Designing an antibody against a SLAP domain protein

The site on this SLAP domain-containing protein from Paraliobacillus ryukyuensis mixes acidic and basic side chains with a few hydrophobic ones, spread over helices, strands and loops. An antibody Fv must cover that surface without leaving the charges it buries unpartnered. All structures and effects described here are computed, and none has been confirmed by experiment.

Target: MQQLQFEDAWKRTISDQDRKLIYQVFNDTVIDTSSTIKVSNVRHDTNHKEEELMISIIHNFSESNFTLSNCYIEYLENKTVIATHQLHFPTLTIPAHTSMPWTFIFPKESFEQQPSWELGELRIGEGAK

Starting Fv: VH: QVQLVESGGGLVKPGGSLRLSCVSSGFGDIGADLSWVRQAPGGGLEWVANIILYNGQIYYVDSVKGRFTSSRDNTKNSLFLQLNSLRAEDTGIYYCTRLYRPDFNWGQGTLVTVSS VL: DVVLTQSPLSLPVILGQPASISCRSSQSLVDSSGNTLLNWFQQRPGQSPRRLIYKASNRASGVPERFSGSGSGTDFTLEISRVEAEDVGIYYCMQDLQDLKTFGQGTKVEIK

Numbering runs sequentially along each chain. Antibody residues are marked heavy or light, and unmarked residues belong to the target. Each variant is compared with the working design, the best so far.

1. Heavy Asn55Ser changes a CDR-H2 residue grazing Ala9 and Trp10, and heavy Leu99Arg a CDR-H3 residue resting against His48. The variant ranks lower. Both replacements keep similar contacts, while heavy Tyr54 trades its backbone hydrogen bond with Trp10 for a bond to Asn47. Heavy Asp33 gains a hydrogen bond to His48 and heavy Arg101 a salt bridge to Asp45. Burying the new arginine's charge may outweigh these gains.

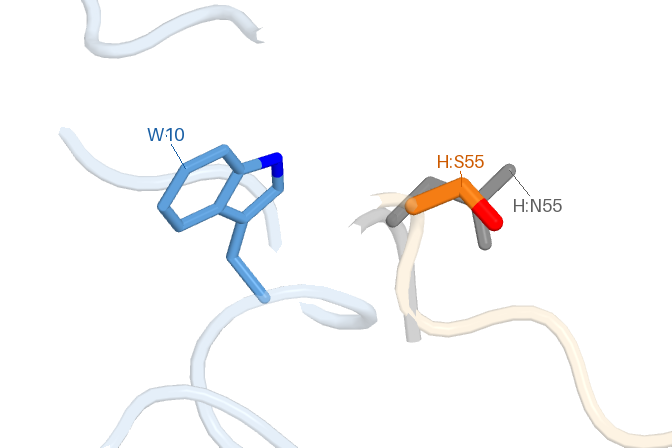
Heavy Asn55Ser beside Trp10, with the old side chain gray, the new one orange and the target blue. Only one of the repeated predictions is pictured each time, with dashes for its possible hydrogen bonds; the text counts only contacts that most of the models share.

2. Heavy Gly56Ala adds a methyl where CDR-H2 skims Ala9, Trp10 and Thr13, and light Lys55Leu replaces the CDR-L2 residue salt-bridged to Glu50. Together they rank lower. The alanine fits against all three neighbours, but the leucine hardly reaches Glu50, and backbone hydrogen bonds to Asp45 and Trp10 disappear. The lost charge pair is a plausible cost.

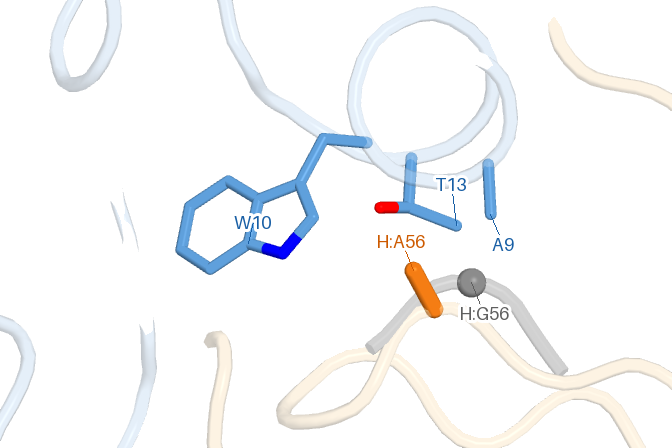
Heavy Gly56Ala with Ala9, Trp10 and Thr13.

3. In CDR-H1, heavy Asp29Pro removes a negative charge close to Asp45, and heavy Gly31Ser replaces a glycine with a backbone hydrogen bond to that same aspartate. This variant ranks far lower, with no reliable docking predicted. Both mutations restrict the backbone, which may distort the loop.

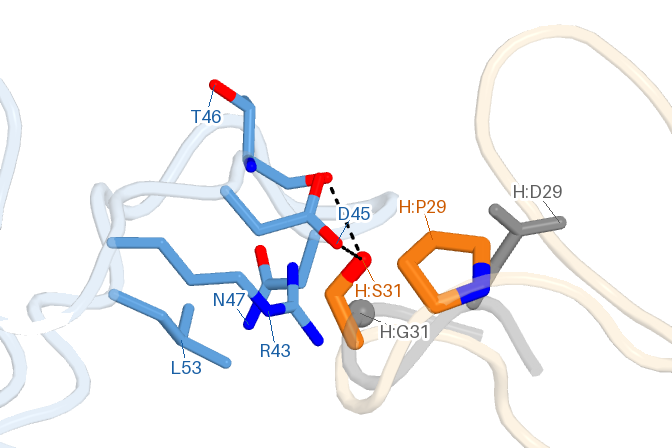
Heavy Gly31Ser and Asp29Pro with Arg43, Asp45, Thr46, Asn47 and Leu53.

4. Light Ser33His alters a CDR-L1 residue hydrogen-bonded to Glu109, while light Lys55Tyr replaces the partner of Glu50. The pair ranks far lower, and the Fv's position becomes uncertain. Rings may fit poorly where a hydroxyl and a flexible cation meet these carboxylates.

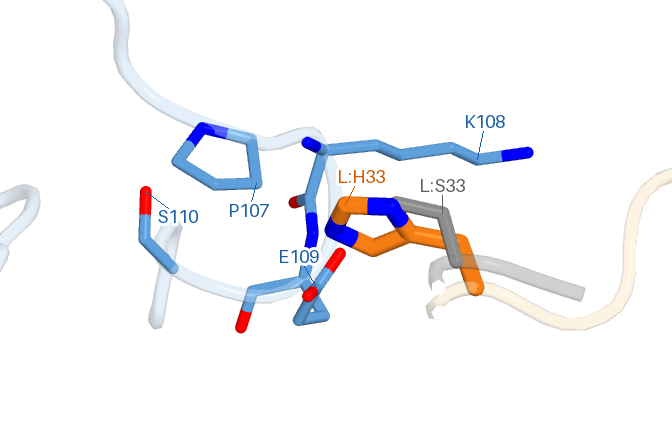
Light Ser33His overlaid on the earlier pose, with Pro107, Lys108, Glu109 and Ser110.

5. Heavy Asp29His, beside Asp45, comes with light Lys55Leu, opposite Glu50. The result ranks far lower and yields no trustworthy complex. Relieving the apparent repulsion is not enough here. The same leucine accompanies a smaller drop in variant 2, so the histidine may add a cost of its own.

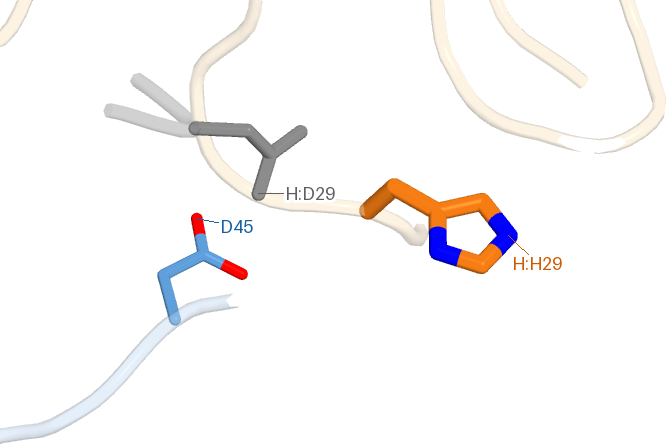
Heavy Asp29His overlaid on the earlier pose, with Asp45.

6. Heavy Ile30Lys puts a charge where isoleucine lies against Asp45 and Ile55, and heavy Arg101Leu removes a residue that touches and hydrogen-bonds Thr46. The variant ranks far lower. Its contacts cannot be read with confidence, but a cation probably suits the partly hydrophobic spot poorly, and leucine has no polar group to offer.

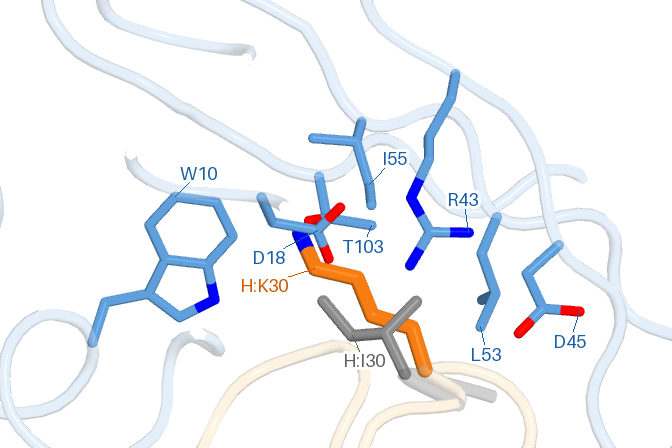
Heavy Ile30Lys overlaid on the earlier pose, with neighbours including Arg43, Asp45, Leu53 and Ile55.

7. Heavy Gly31Gln adds a long side chain at the backbone contact with Asp45, and light Ser32Asp changes a residue just brushing Glu109. Again the ranking is far lower, with the binding mode unresolved. Crowding in CDR-H1 or repulsion from Glu109 could be responsible.

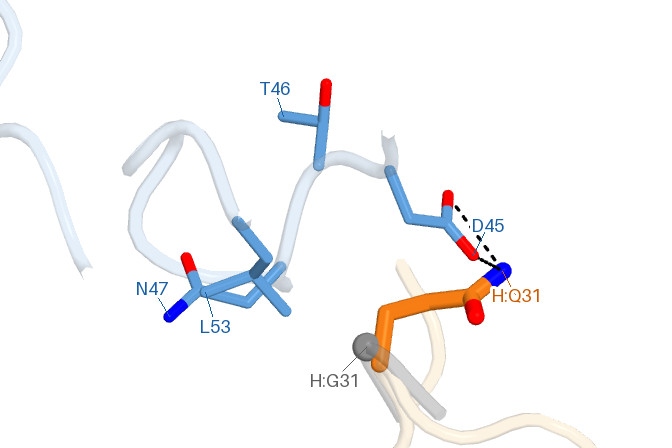
Heavy Gly31Gln with Asp45, Thr46, Asn47 and Leu53.

8. Heavy Tyr100Leu replaces a ring that covers and hydrogen-bonds Asp45, while light Asp96Gln lengthens a CDR-L3 residue lying against His48. These rank far lower, leaving no dependable structure. Leucine cannot replace the hydroxyl's bond, and glutamine may crowd the histidine.

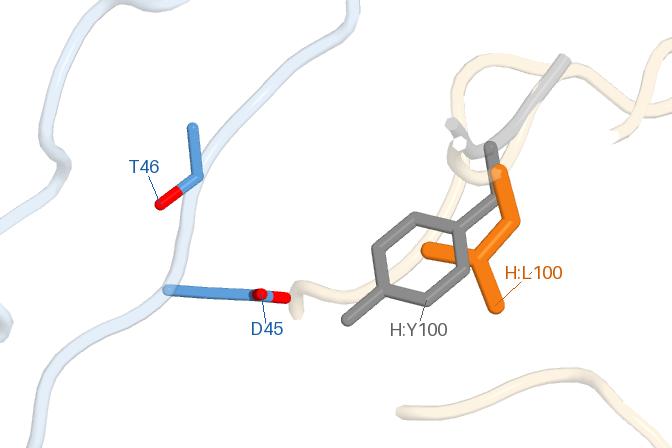
Heavy Tyr100Leu overlaid on the earlier pose, with Asp45 and Thr46.

9. Heavy Asp33Glu extends a CDR-H1 residue that only grazes His48, and light Leu97Phe enlarges one with a backbone hydrogen bond to Lys49. The variant ranks higher and becomes the working design, with both mutations kept. Their own contacts hardly change, though light Asp96 gains a backbone hydrogen bond to His48. CDR-L3 may settle slightly differently, but the contacts do not clearly explain the gain.

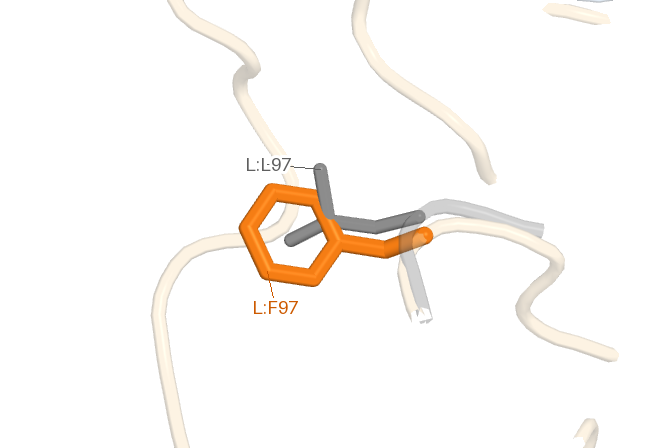
Light Leu97Phe, with no target residue near enough to draw.

10. Light Ser32Asn changes the marginal contact with Glu109, and light Asp99Ser a CDR-L3 residue with no consistent target contact. The combination ranks far lower and cannot be placed reliably. The old contacts offer little explanation, although either residue might support its loop's shape.

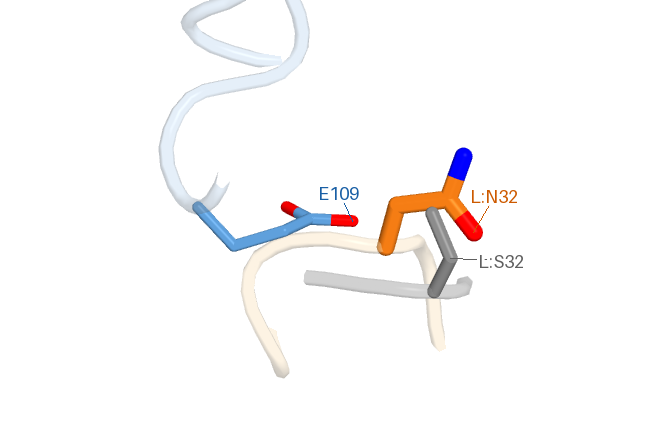
Light Ser32Asn overlaid on the earlier pose, with Glu109.

11. Heavy Pro102Thr changes a CDR-H3 residue with no lasting target contact, while light Asp96Ser shortens the residue that touches His48 and forms a backbone hydrogen bond with it. This pair ranks higher, and both join the working design. The threonine stays clear of the target, and the serine only skims His48 and Lys49. Heavy Glu33 now hydrogen-bonds His48, and framework residue heavy Asn74 engages Ser15 and the Ile14 backbone. A smaller neighbour may let His48 meet the glutamate, consistent with the opposite result for glutamine, though a freer CDR-H3 could also contribute.

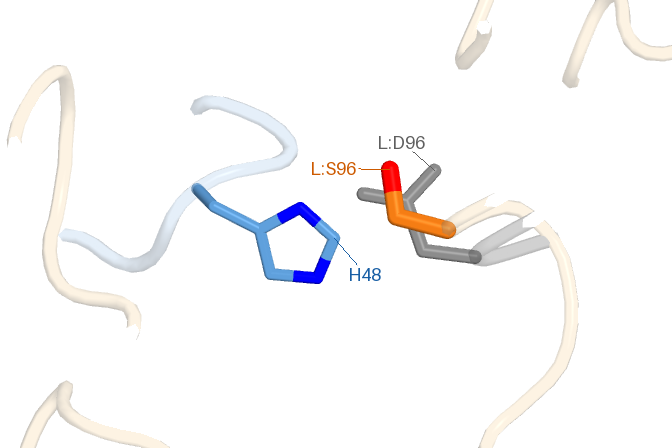
Light Asp96Ser with His48.

12. Heavy Tyr54Lys removes a ring seated against Leu53, Thr103 and Ile105, and light Lys55Glu reverses the charge facing Glu50. The variant ranks far lower, with no credible docking. Both look like mismatches: a cation on a largely hydrophobic patch, and an acid facing an acid.

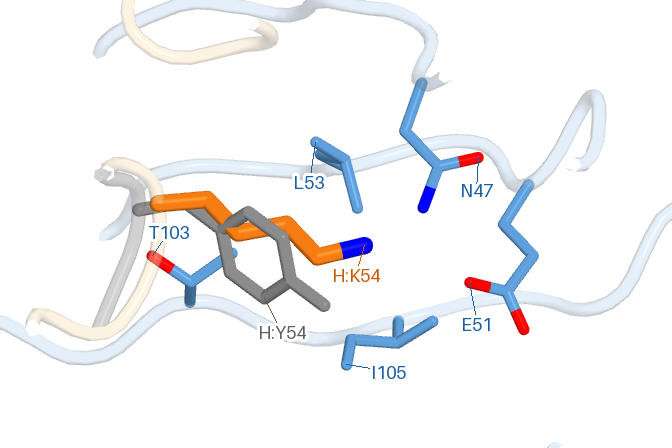
Heavy Tyr54Lys overlaid on the earlier pose, with Asn47, Glu51, Leu53, Thr103 and Ile105.

13. Heavy Tyr54His offers that patch a smaller ring, while heavy Arg101Ser shortens a residue now salt-bridged to Asp45 and touching Thr46. The two rank far lower. Histidine retains Leu53 and Ile105 and makes a backbone hydrogen bond with Trp10, but loses Thr103. Serine merely grazes Asn47 and His48. Reduced coverage and the missing salt bridge probably both matter.

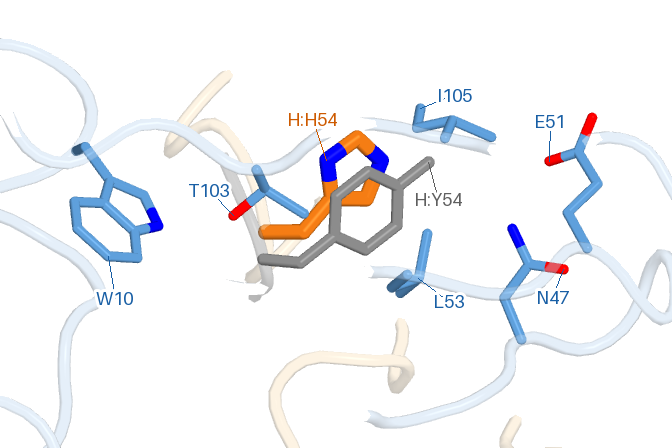
Heavy Tyr54His with neighbours including Trp10, Leu53, Thr103 and Ile105.

14. Heavy Gly31Asp places an acid at the backbone contact with Asp45, and heavy Leu53Phe enlarges a CDR-H2 residue just reaching Thr13. This variant ranks far lower. The phenylalanine lies against Thr13 and the aspartate forms a salt bridge with Arg43, but it also presses against Asp45 and loses the backbone bond. Heavy Ile30 lets go of Asp45, and heavy Arg101 of Thr46. Repulsion may contribute, but since variants with neutral replacements also drop, there may simply be no room for a side chain.

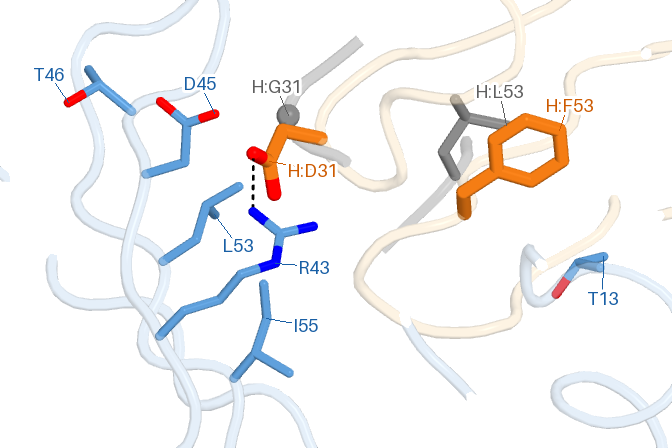
Heavy Gly31Asp and Leu53Phe with Thr13, Arg43, Asp45, Thr46, Leu53 and Ile55.

The best design is variant 11, carrying heavy Asp33Glu and Pro102Thr with light Asp96Ser and Leu97Phe. It ranks far higher than the start, and its interface is confidently predicted.

Final Fv: VH: QVQLVESGGGLVKPGGSLRLSCVSSGFGDIGAELSWVRQAPGGGLEWVANIILYNGQIYYVDSVKGRFTSSRDNTKNSLFLQLNSLRAEDTGIYYCTRLYRTDFNWGQGTLVTVSS VL: DVVLTQSPLSLPVILGQPASISCRSSQSLVDSSGNTLLNWFQQRPGQSPRRLIYKASNRASGVPERFSGSGSGTDFTLEISRVEAEDVGIYYCMQSFQDLKTFGQGTKVEIK

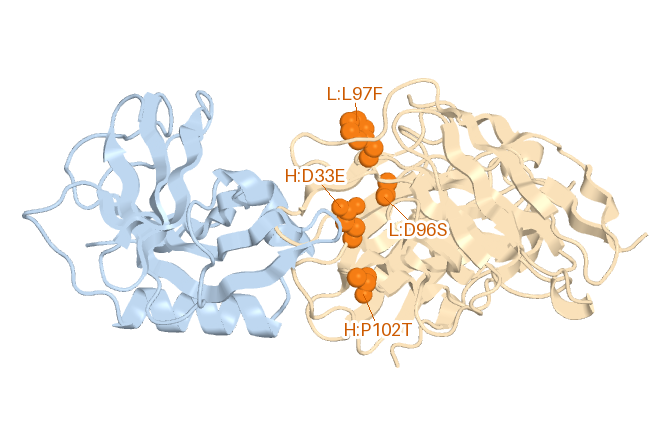
The final complex, with the target pale blue, the Fv pale orange and the changed side chains as orange spheres.

Because the mutations come in pairs, preferences at single positions remain inferences. The predictions favor surrounding Asp45 with glycine at heavy 31, a hydrophobic residue at heavy 30, tyrosine at heavy 100 and arginine at heavy 101. The Leu53, Thr103 and Ile105 patch suits a large aromatic at heavy 54, and Glu50 a cation at light 55. Glu109 takes serine hydroxyls from light 32 and 33. His48 appears best served by glutamate at heavy 33, leucine at heavy 99 and a small residue at light 96, while heavy Arg72 and Asn74 hold the backbone at Thr13 and Ile14.

The predictions argue against side chains at heavy 31, new charges on hydrophobic contacts, and stripping the acidic residues of their partners. Even heavy Asp29, despite its like charge beside Asp45, is not improved upon by either variant that replaces it.